# Designing a minibinder against a deazaflavin-dependent oxidoreductase

The target is a deazaflavin-dependent oxidoreductase of the nitroreductase family, from Actinomycetes.

Target sequence: MSTASTDKYRRKVNTANKIVTRLQRIGIAFGPMQLLTVRGRRTGRLLTFPIAVNELSGGRYIVQAFPKAAWVVNARAADTVTLTRGRKRATARLVEIPVHERHSVLSELVDTSPASVGKRFVTTGLADLPTPDGVAAAANRIAVFRVEPA

Starting binder: SELKELIKEILKEAIKEAEKRMEYLSDIMLVLQNQEEKNDPKLIKKYYDQYQIAAGIKTISEIIIALLDAQ

Predicted starting complex, target first:
């Protein structure tokens, strides 16, 4: 591939970055990532955590991806939280799923997600295998919340 | 056509780069999920915004490939 072709490719990527940046400024958001705002149970201060909100067959779920995640402890103590996607903000309730119901949610999450999602559970030490069954086998170590309207 | 396939290859490279960027930013954001005492909303928003840019590039590129395949 010639140097001229490489320069044209770089210009197209730069143009795409500008377009996506402008779309983001007007509130158009991409992918599952949202900002979770919850009141800290120790300090009373508002805390903001980046979290994936996963649309699955049983509804919308957020899932612990790191051992001893601070947002999990605060989510358990909170009556309501705020979820922000782009410019859209919503008050929600987080309903923790009991361990025996987590298996199907975790299996579906990994099965319907890029391979990197299952790998992260292994990298963070929550699961032994990155497969849908492997991550689901770690259900007792992985908090799962369903996101419900407040 | 040869042009259509060349355009698709360019878009596939953009998707690959965006996916690498998204994975990197996701790893940073996982660390930020564990920080209560050093919770910094401006820093979190910075990485969230960068992730959104990479995710947008991937999504737009995938849509263009799908449109080319439908022709």
């Amino acid at each position: 591939m010639s140097t001229a072709s490489t320069d044209k490719y770089r210009r197209k990527v730069n143009t795409a970055n500008k377009i996506v940046t402008r779309l983001q400024r007007i509130g158009i958001a991409f992918g599952p990532m949202q900002l979770l705002t919850v009141r800290g149970r120790r300090t009373g201060r508002l805390l903001t955590f980046p979290i994936a909100v996963n649309e699955l067959s049983g509804g919308r779920y957020i899932v612990q991806a790191f051992p001893k995640a601070a947002w999990v402890v605060n989510a358990r103590a909170a009556d309501t939280v705020t979820l922000t996607r782009g410019r859209k903000r919503a008050t929600a309730r987080l309903v923790e799923i009991p361990v025996h119901e987590r298996h199907s949610v975790l299996s579906e999450l990994v099965d319907t997600s890029p391979a990197s999602v299952g790998k992260r559970f292994v990298t963070t030490g929550l699961a032994d295998l990155p497969t849908p069954d492997g991550v689901a086998a770690a259900a007792n170590r992985i908090a799962v919340f369903r996101v419900e309207p407040a | 056509s040869e042009l259509k396939e060349l355009i698709k290859e360019i878009l596939k490279e953009a998707i690959k780069e965006a996916e690498k960027r998204m994975e990197y930013l996701s790893d940073i954001m996982l660390v930020l999920q564990n920080q209560e005492e050093k919770n910094d909303p401006k820093l979190i928003k910075k990485y969230y915004d960068q992730y959104q840019i990479a995710a947008g590039i991937k999504t737009i590129s995938e849509i263009i490939i799908a449109l080319l395949d439908a022709q």

All structures and outcomes here are computed predictions, and none has been confirmed by experiment.

## The binder's helices and connecting loop

The candidate with I60V, in the binder's second helix, ranks about level with the starting design. Isoleucine only grazes target V20 and L23, and valine grazes just V20, so the missing carbon probably contributes little. The starting design remains the running best.

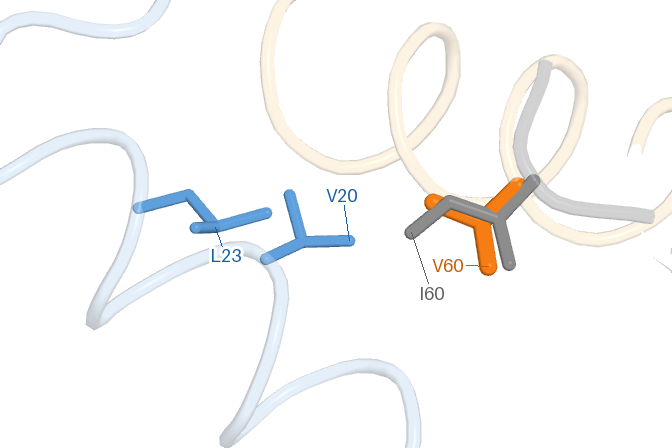
Binder I60V is shown near target V20 and L23, with the old side chain gray, the new one orange and target residues blue. Only one of the repeated predictions is pictured each time, with dashes for its possible hydrogen bonds; only those that persist from model to model count as bonds in the text.

E36M + D49H leaves predicted binding about the same and is not kept. In the binder's loop, M36 rests against target A70, whereas glutamate touches target L47 and hydrogen-bonds to N74. In the second helix, histidine preserves aspartate's hydrogen bond to target Q24. Binder E37 loses its salt bridge to target R42, suggesting some tolerance in how the loop sits.

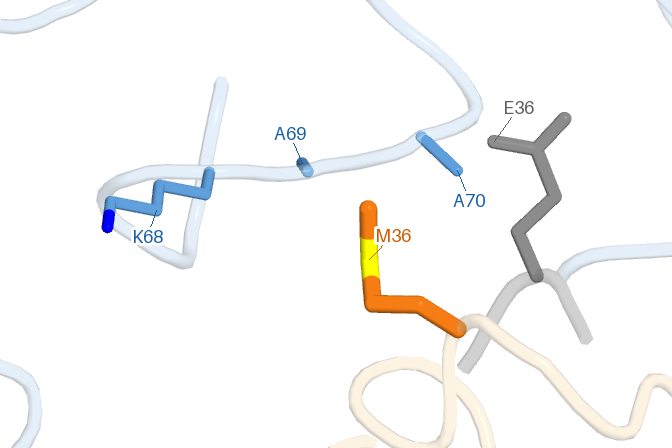
Binder E36M appears beside target K68, A69 and A70, with the old binder laid onto the new pose.

N34L + Y48Q is expected to hurt. At the end of the binder's first helix, L34 keeps contact with target F66 but loses A69. In the second helix, Q48 still reaches target M33 and L35, but lacks tyrosine's contact with target Q34 and its hydrogen bond to the G86 backbone. The aromatic ring may cover this strand better, though neither substitution is tested alone. The pair is dropped.

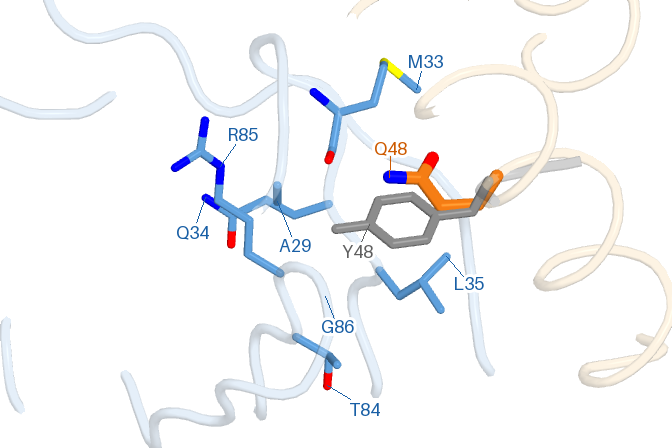
Binder Y48Q is shown with target M33, Q34, L35 and G86 among its neighbours.

L3E + N34Q is expected to help. Near the binder's N-terminus, leucine has no steady partner, while glutamate lies against target Y9 and hydrogen-bonds to it, a natural pairing of carboxylate and hydroxyl. Binder Q34 keeps asparagine's contact with target F66 but not A69. The new link to target Y9 is a plausible contributor, but the credit cannot be divided. Both substitutions enter the running best.

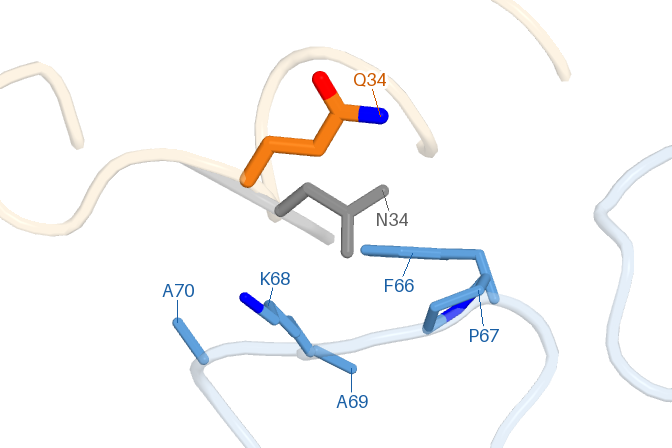
Binder N34Q faces the target segment from F66 to A70.

With Q34V, the ranking hardly moves. Valine gives up glutamine's contact with target F66 and finds no steady replacement, which suggests that this contact is dispensable. The binder keeps glutamine.

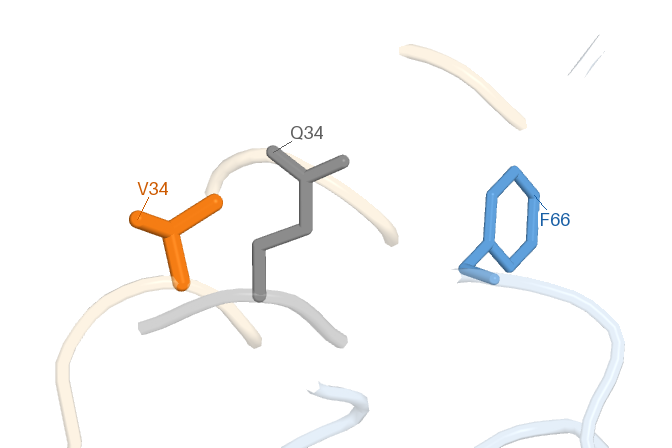
Binder Q34V is shown beside target F66.

G56M, in the second helix, scores below the running best and is set aside. Glycine only skims target V20 and F30, while methionine presses against both. Meanwhile, binder E3 and L6 lose their hold on target Y9. The added bulk may shift the binder enough to trade distant contacts for local ones.

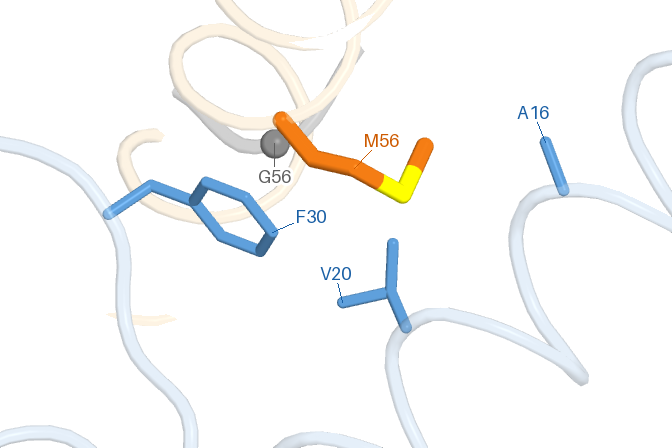
Binder G56M appears with target A16, V20 and F30.

N39L + A55M is predicted to diminish binding and is not carried forward. In the binder's loop, N39 touches target L47 and hydrogen-bonds to target R45 through its backbone and to the T48 backbone through its side chain. Leucine, which has no polar side-chain atoms, merely brushes target T48. In the second helix, M55 adds target G31 to alanine's contact with F30. Lost loop anchoring seems the likelier cause, though methionine may contribute.

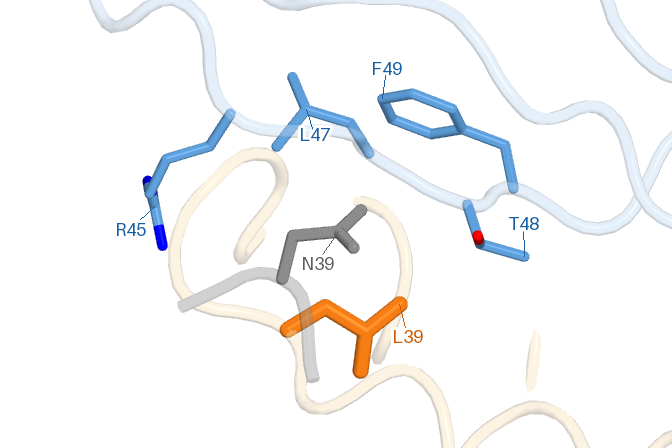
Binder N39L is shown near target R45, L47, T48 and F49.

## Around target P50, R120 and T48

The candidate carrying M29F, in the first helix, is expected to be a stronger binder and becomes the running best. In the preceding design, methionine contacts only target P50, whereas phenylalanine spans M33 and P50. A flat, rigid ring probably covers this nonpolar patch more fully. Binder E23 also gains hydrogen bonds to target S116 and R120.

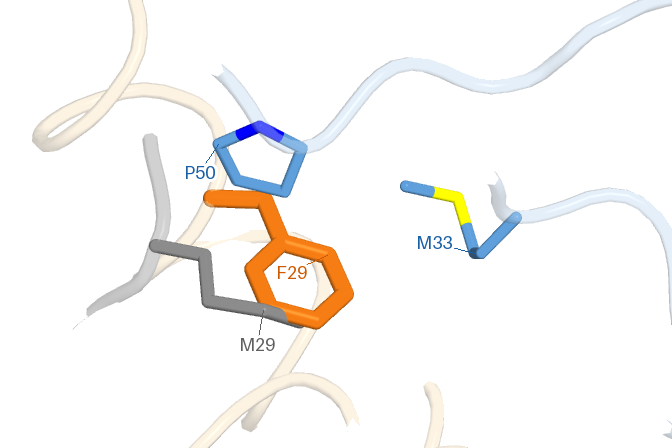
Binder M29F is shown with target M33 and P50.

S26V, a helical turn away, makes no appreciable difference to predicted binding. Valine leans on target R120, which serine scarcely reaches, but binder L30 loses its own contact with that arginine. The changes may offset each other, and serine stays.

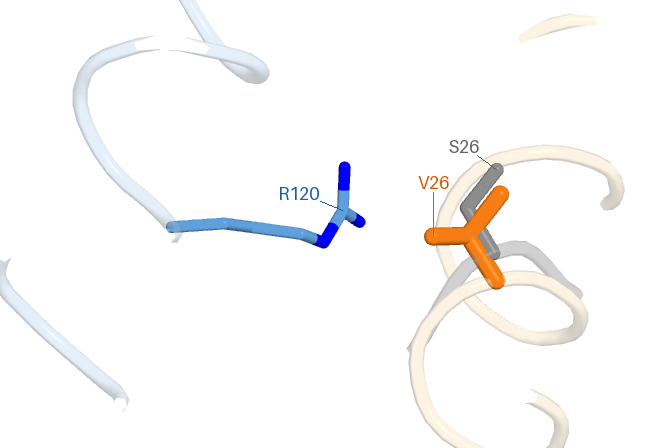
Binder S26V appears beside target R120.

I44T, early in the second helix, scores level with the running best and is not adopted. Threonine sits against target T48 and P50 just as isoleucine does, and its hydroxyl finds no hydrogen-bond partner on the target. Binder E23 loses its polar links to target S116 and R120 without evident cost.

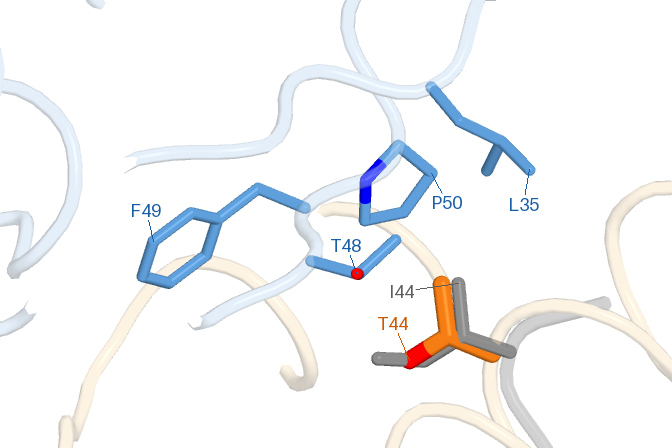
Binder I44T is shown among target L35, T48, F49 and P50.

I44S, at the same position, ranks higher and joins the running best. Serine gives up isoleucine's contact with target P50 but stays against T48 and hydrogen-bonds to its backbone. Nearby, binder P41 and K45 now reach target T48 and L35, respectively. Since threonine also has a hydroxyl, polarity alone is an unlikely explanation. Serine's small, unbranched shape may allow a closer approach and better bonding geometry.

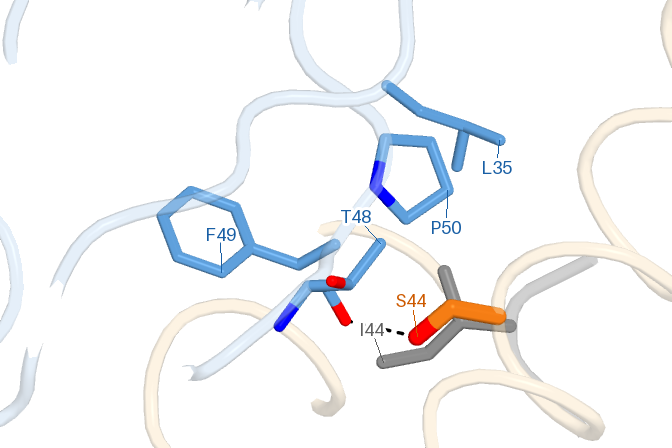
Binder I44S is shown among target L35, T48, F49 and P50.

## The central faces of the binder's helices

L30W + Q52W ranks lower than the running best and is discarded. Binder position 30 switches from target R120 to F66. At position 52, glutamine lies against target F30 and hydrogen-bonds to its backbone. Tryptophan keeps target Q24 and A29 but leaves F30 for I28 and G86, bonding to the I28 backbone instead. The large rings may fit poorly, but their separate effects are unknown.

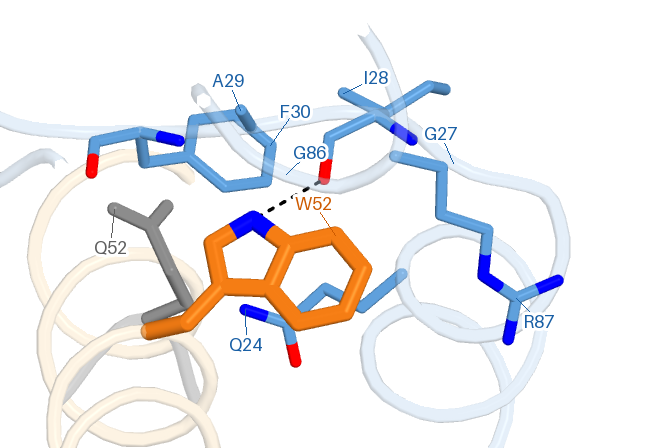
Binder Q52W appears with target residues including Q24, I28, A29, F30 and G86.

F29W is predicted to diminish binding sharply, so phenylalanine stays. Both rings contact target M33 and P50, and the local contacts do not explain so large a drop. Binder E23 loses its links to target S116 and R120, but that also happens harmlessly with I44T. One possibility is that the indole is too large or awkwardly shaped for a site that suits a phenyl ring.

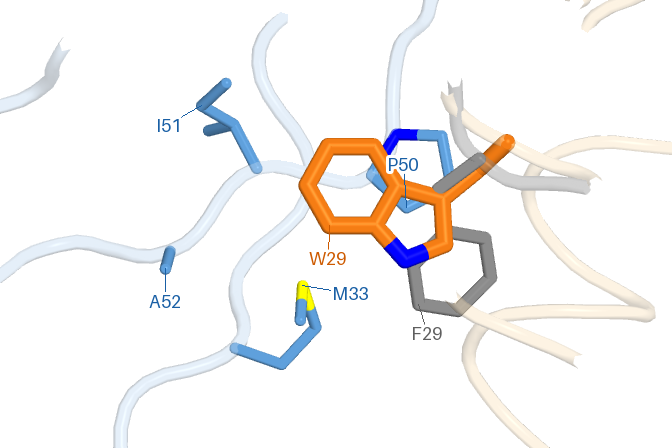
Binder F29W is shown near target M33, P50, I51 and A52.

For E23W, in the first helix, predicted binding is essentially unchanged. Glutamate's hydrogen bond to target S116 and salt bridge to R120 give way to a ring resting against the same residues. This site appears to accept either chemistry, and the running best retains glutamate.

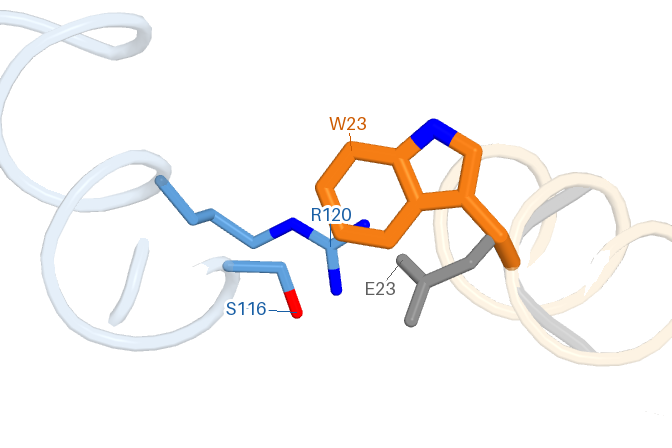
Binder E23W is shown with target S116 and R120.

## Around target Y9, Q24 and R120

I10L scores about the same as the running best and is left out. In the binder's first helix, isoleucine meets target T6, Y9, R10 and V13, while leucine meets only Y9. The broader contact apparently adds little to the prediction.

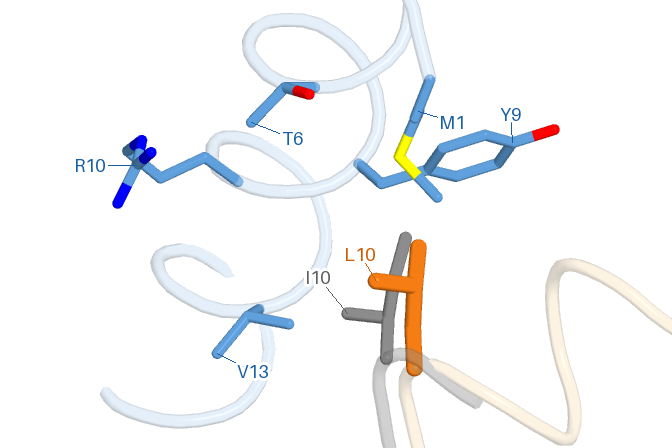
Binder I10L appears with target M1, T6, Y9, R10 and V13.

Q52N is expected neither to help nor to hurt. The shorter amide preserves contact with target Q24, A29 and F30, keeps the F30 backbone hydrogen bond and also bonds to the I28 backbone. Either amide seems suited to this target loop, and glutamine stays.

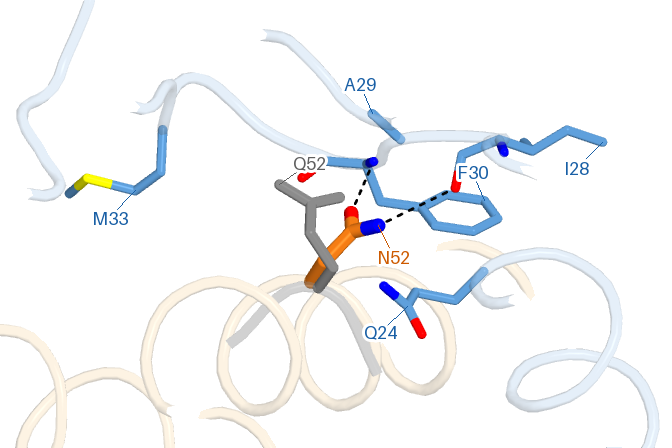
Binder Q52N is shown among target Q24, I28, A29, F30 and M33.

I7L + D49N ranks alongside the running best and is not kept. Leucine takes over isoleucine's contact with target Y9, and asparagine hydrogen-bonds to target Q24 as aspartate does. Histidine also makes that bond in an earlier candidate, so a negative charge at binder position 49 seems unnecessary. As with Q52N, binder E3 loses its hydrogen bond to target Y9 with no clear penalty.

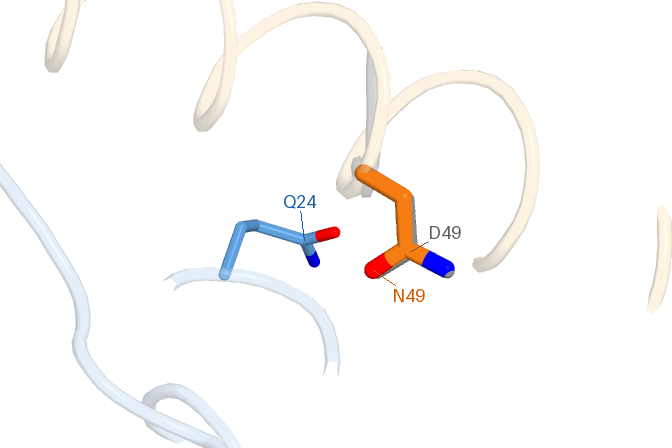
Binder D49N appears beside target Q24.

L30E has little effect on predicted binding, and leucine is retained. Glutamate keeps leucine's contact with target R120, adds a salt bridge to it and reaches F66, while binder E23 loses its hydrogen bond to target S116. The cost of drawing a charged group out of water may cancel the benefit of the new pairing.

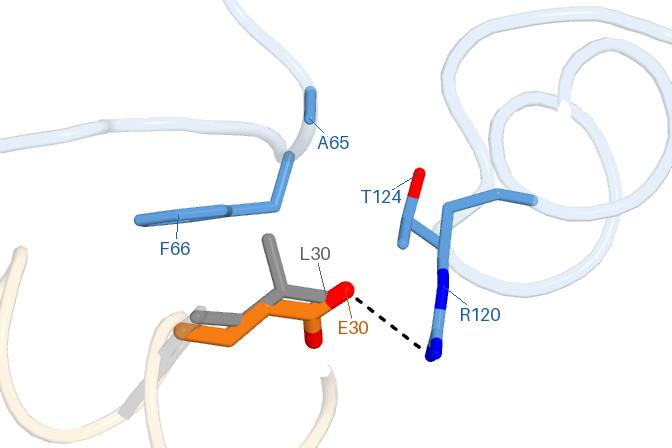
Binder L30E is shown with target A65, F66, R120 and T124.

## The whole interface

The overall best design carries L3E + M29F + N34Q + I44S. It ranks far higher than the starting design, and its interface is predicted with confidence.

Final binder: SEEKELIKEILKEAIKEAEKRMEYLSDIFLVLQQQEEKNDPKLSKKYYDQYQIAAGIKTISEIIIALLDAQ

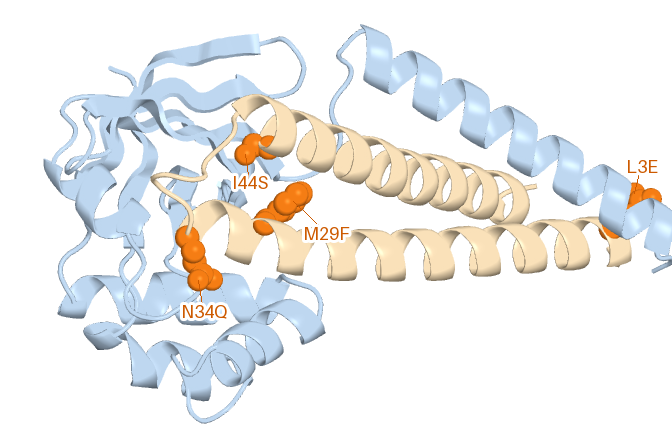
The final complex is shown with the target pale blue, the binder pale orange and the side chains of L3E, M29F, N34Q and I44S as orange spheres.

The predictions most clearly favor phenylalanine at binder position 29, covering target M33 and P50, and serine at position 44, bonding to the target T48 backbone. Each is supported by a single substitution. They also favor binder E3 and Q34 as a pair, next to target Y9 and F66, although neither the Y9 hydrogen bond nor that F66 contact appears essential.

With less certainty, since the evidence comes largely from paired substitutions, they favor keeping side chains that bond to the target's backbone: asparagine at binder position 39, tyrosine at 48 and an amide at 52. Binder positions 7, 10, 23, 26, 49 and 60 tolerate the alternatives tried, and position 30 accepts glutamate.

The predictions argue most strongly against tryptophan at binder position 29. They also disfavor methionine in place of binder G56, and the pairs N34L + Y48Q, N39L + A55M and L30W + Q52W. Overall, they favor side chains sized to their site and hydrogen bonds to exposed target backbone over simply adding bulk.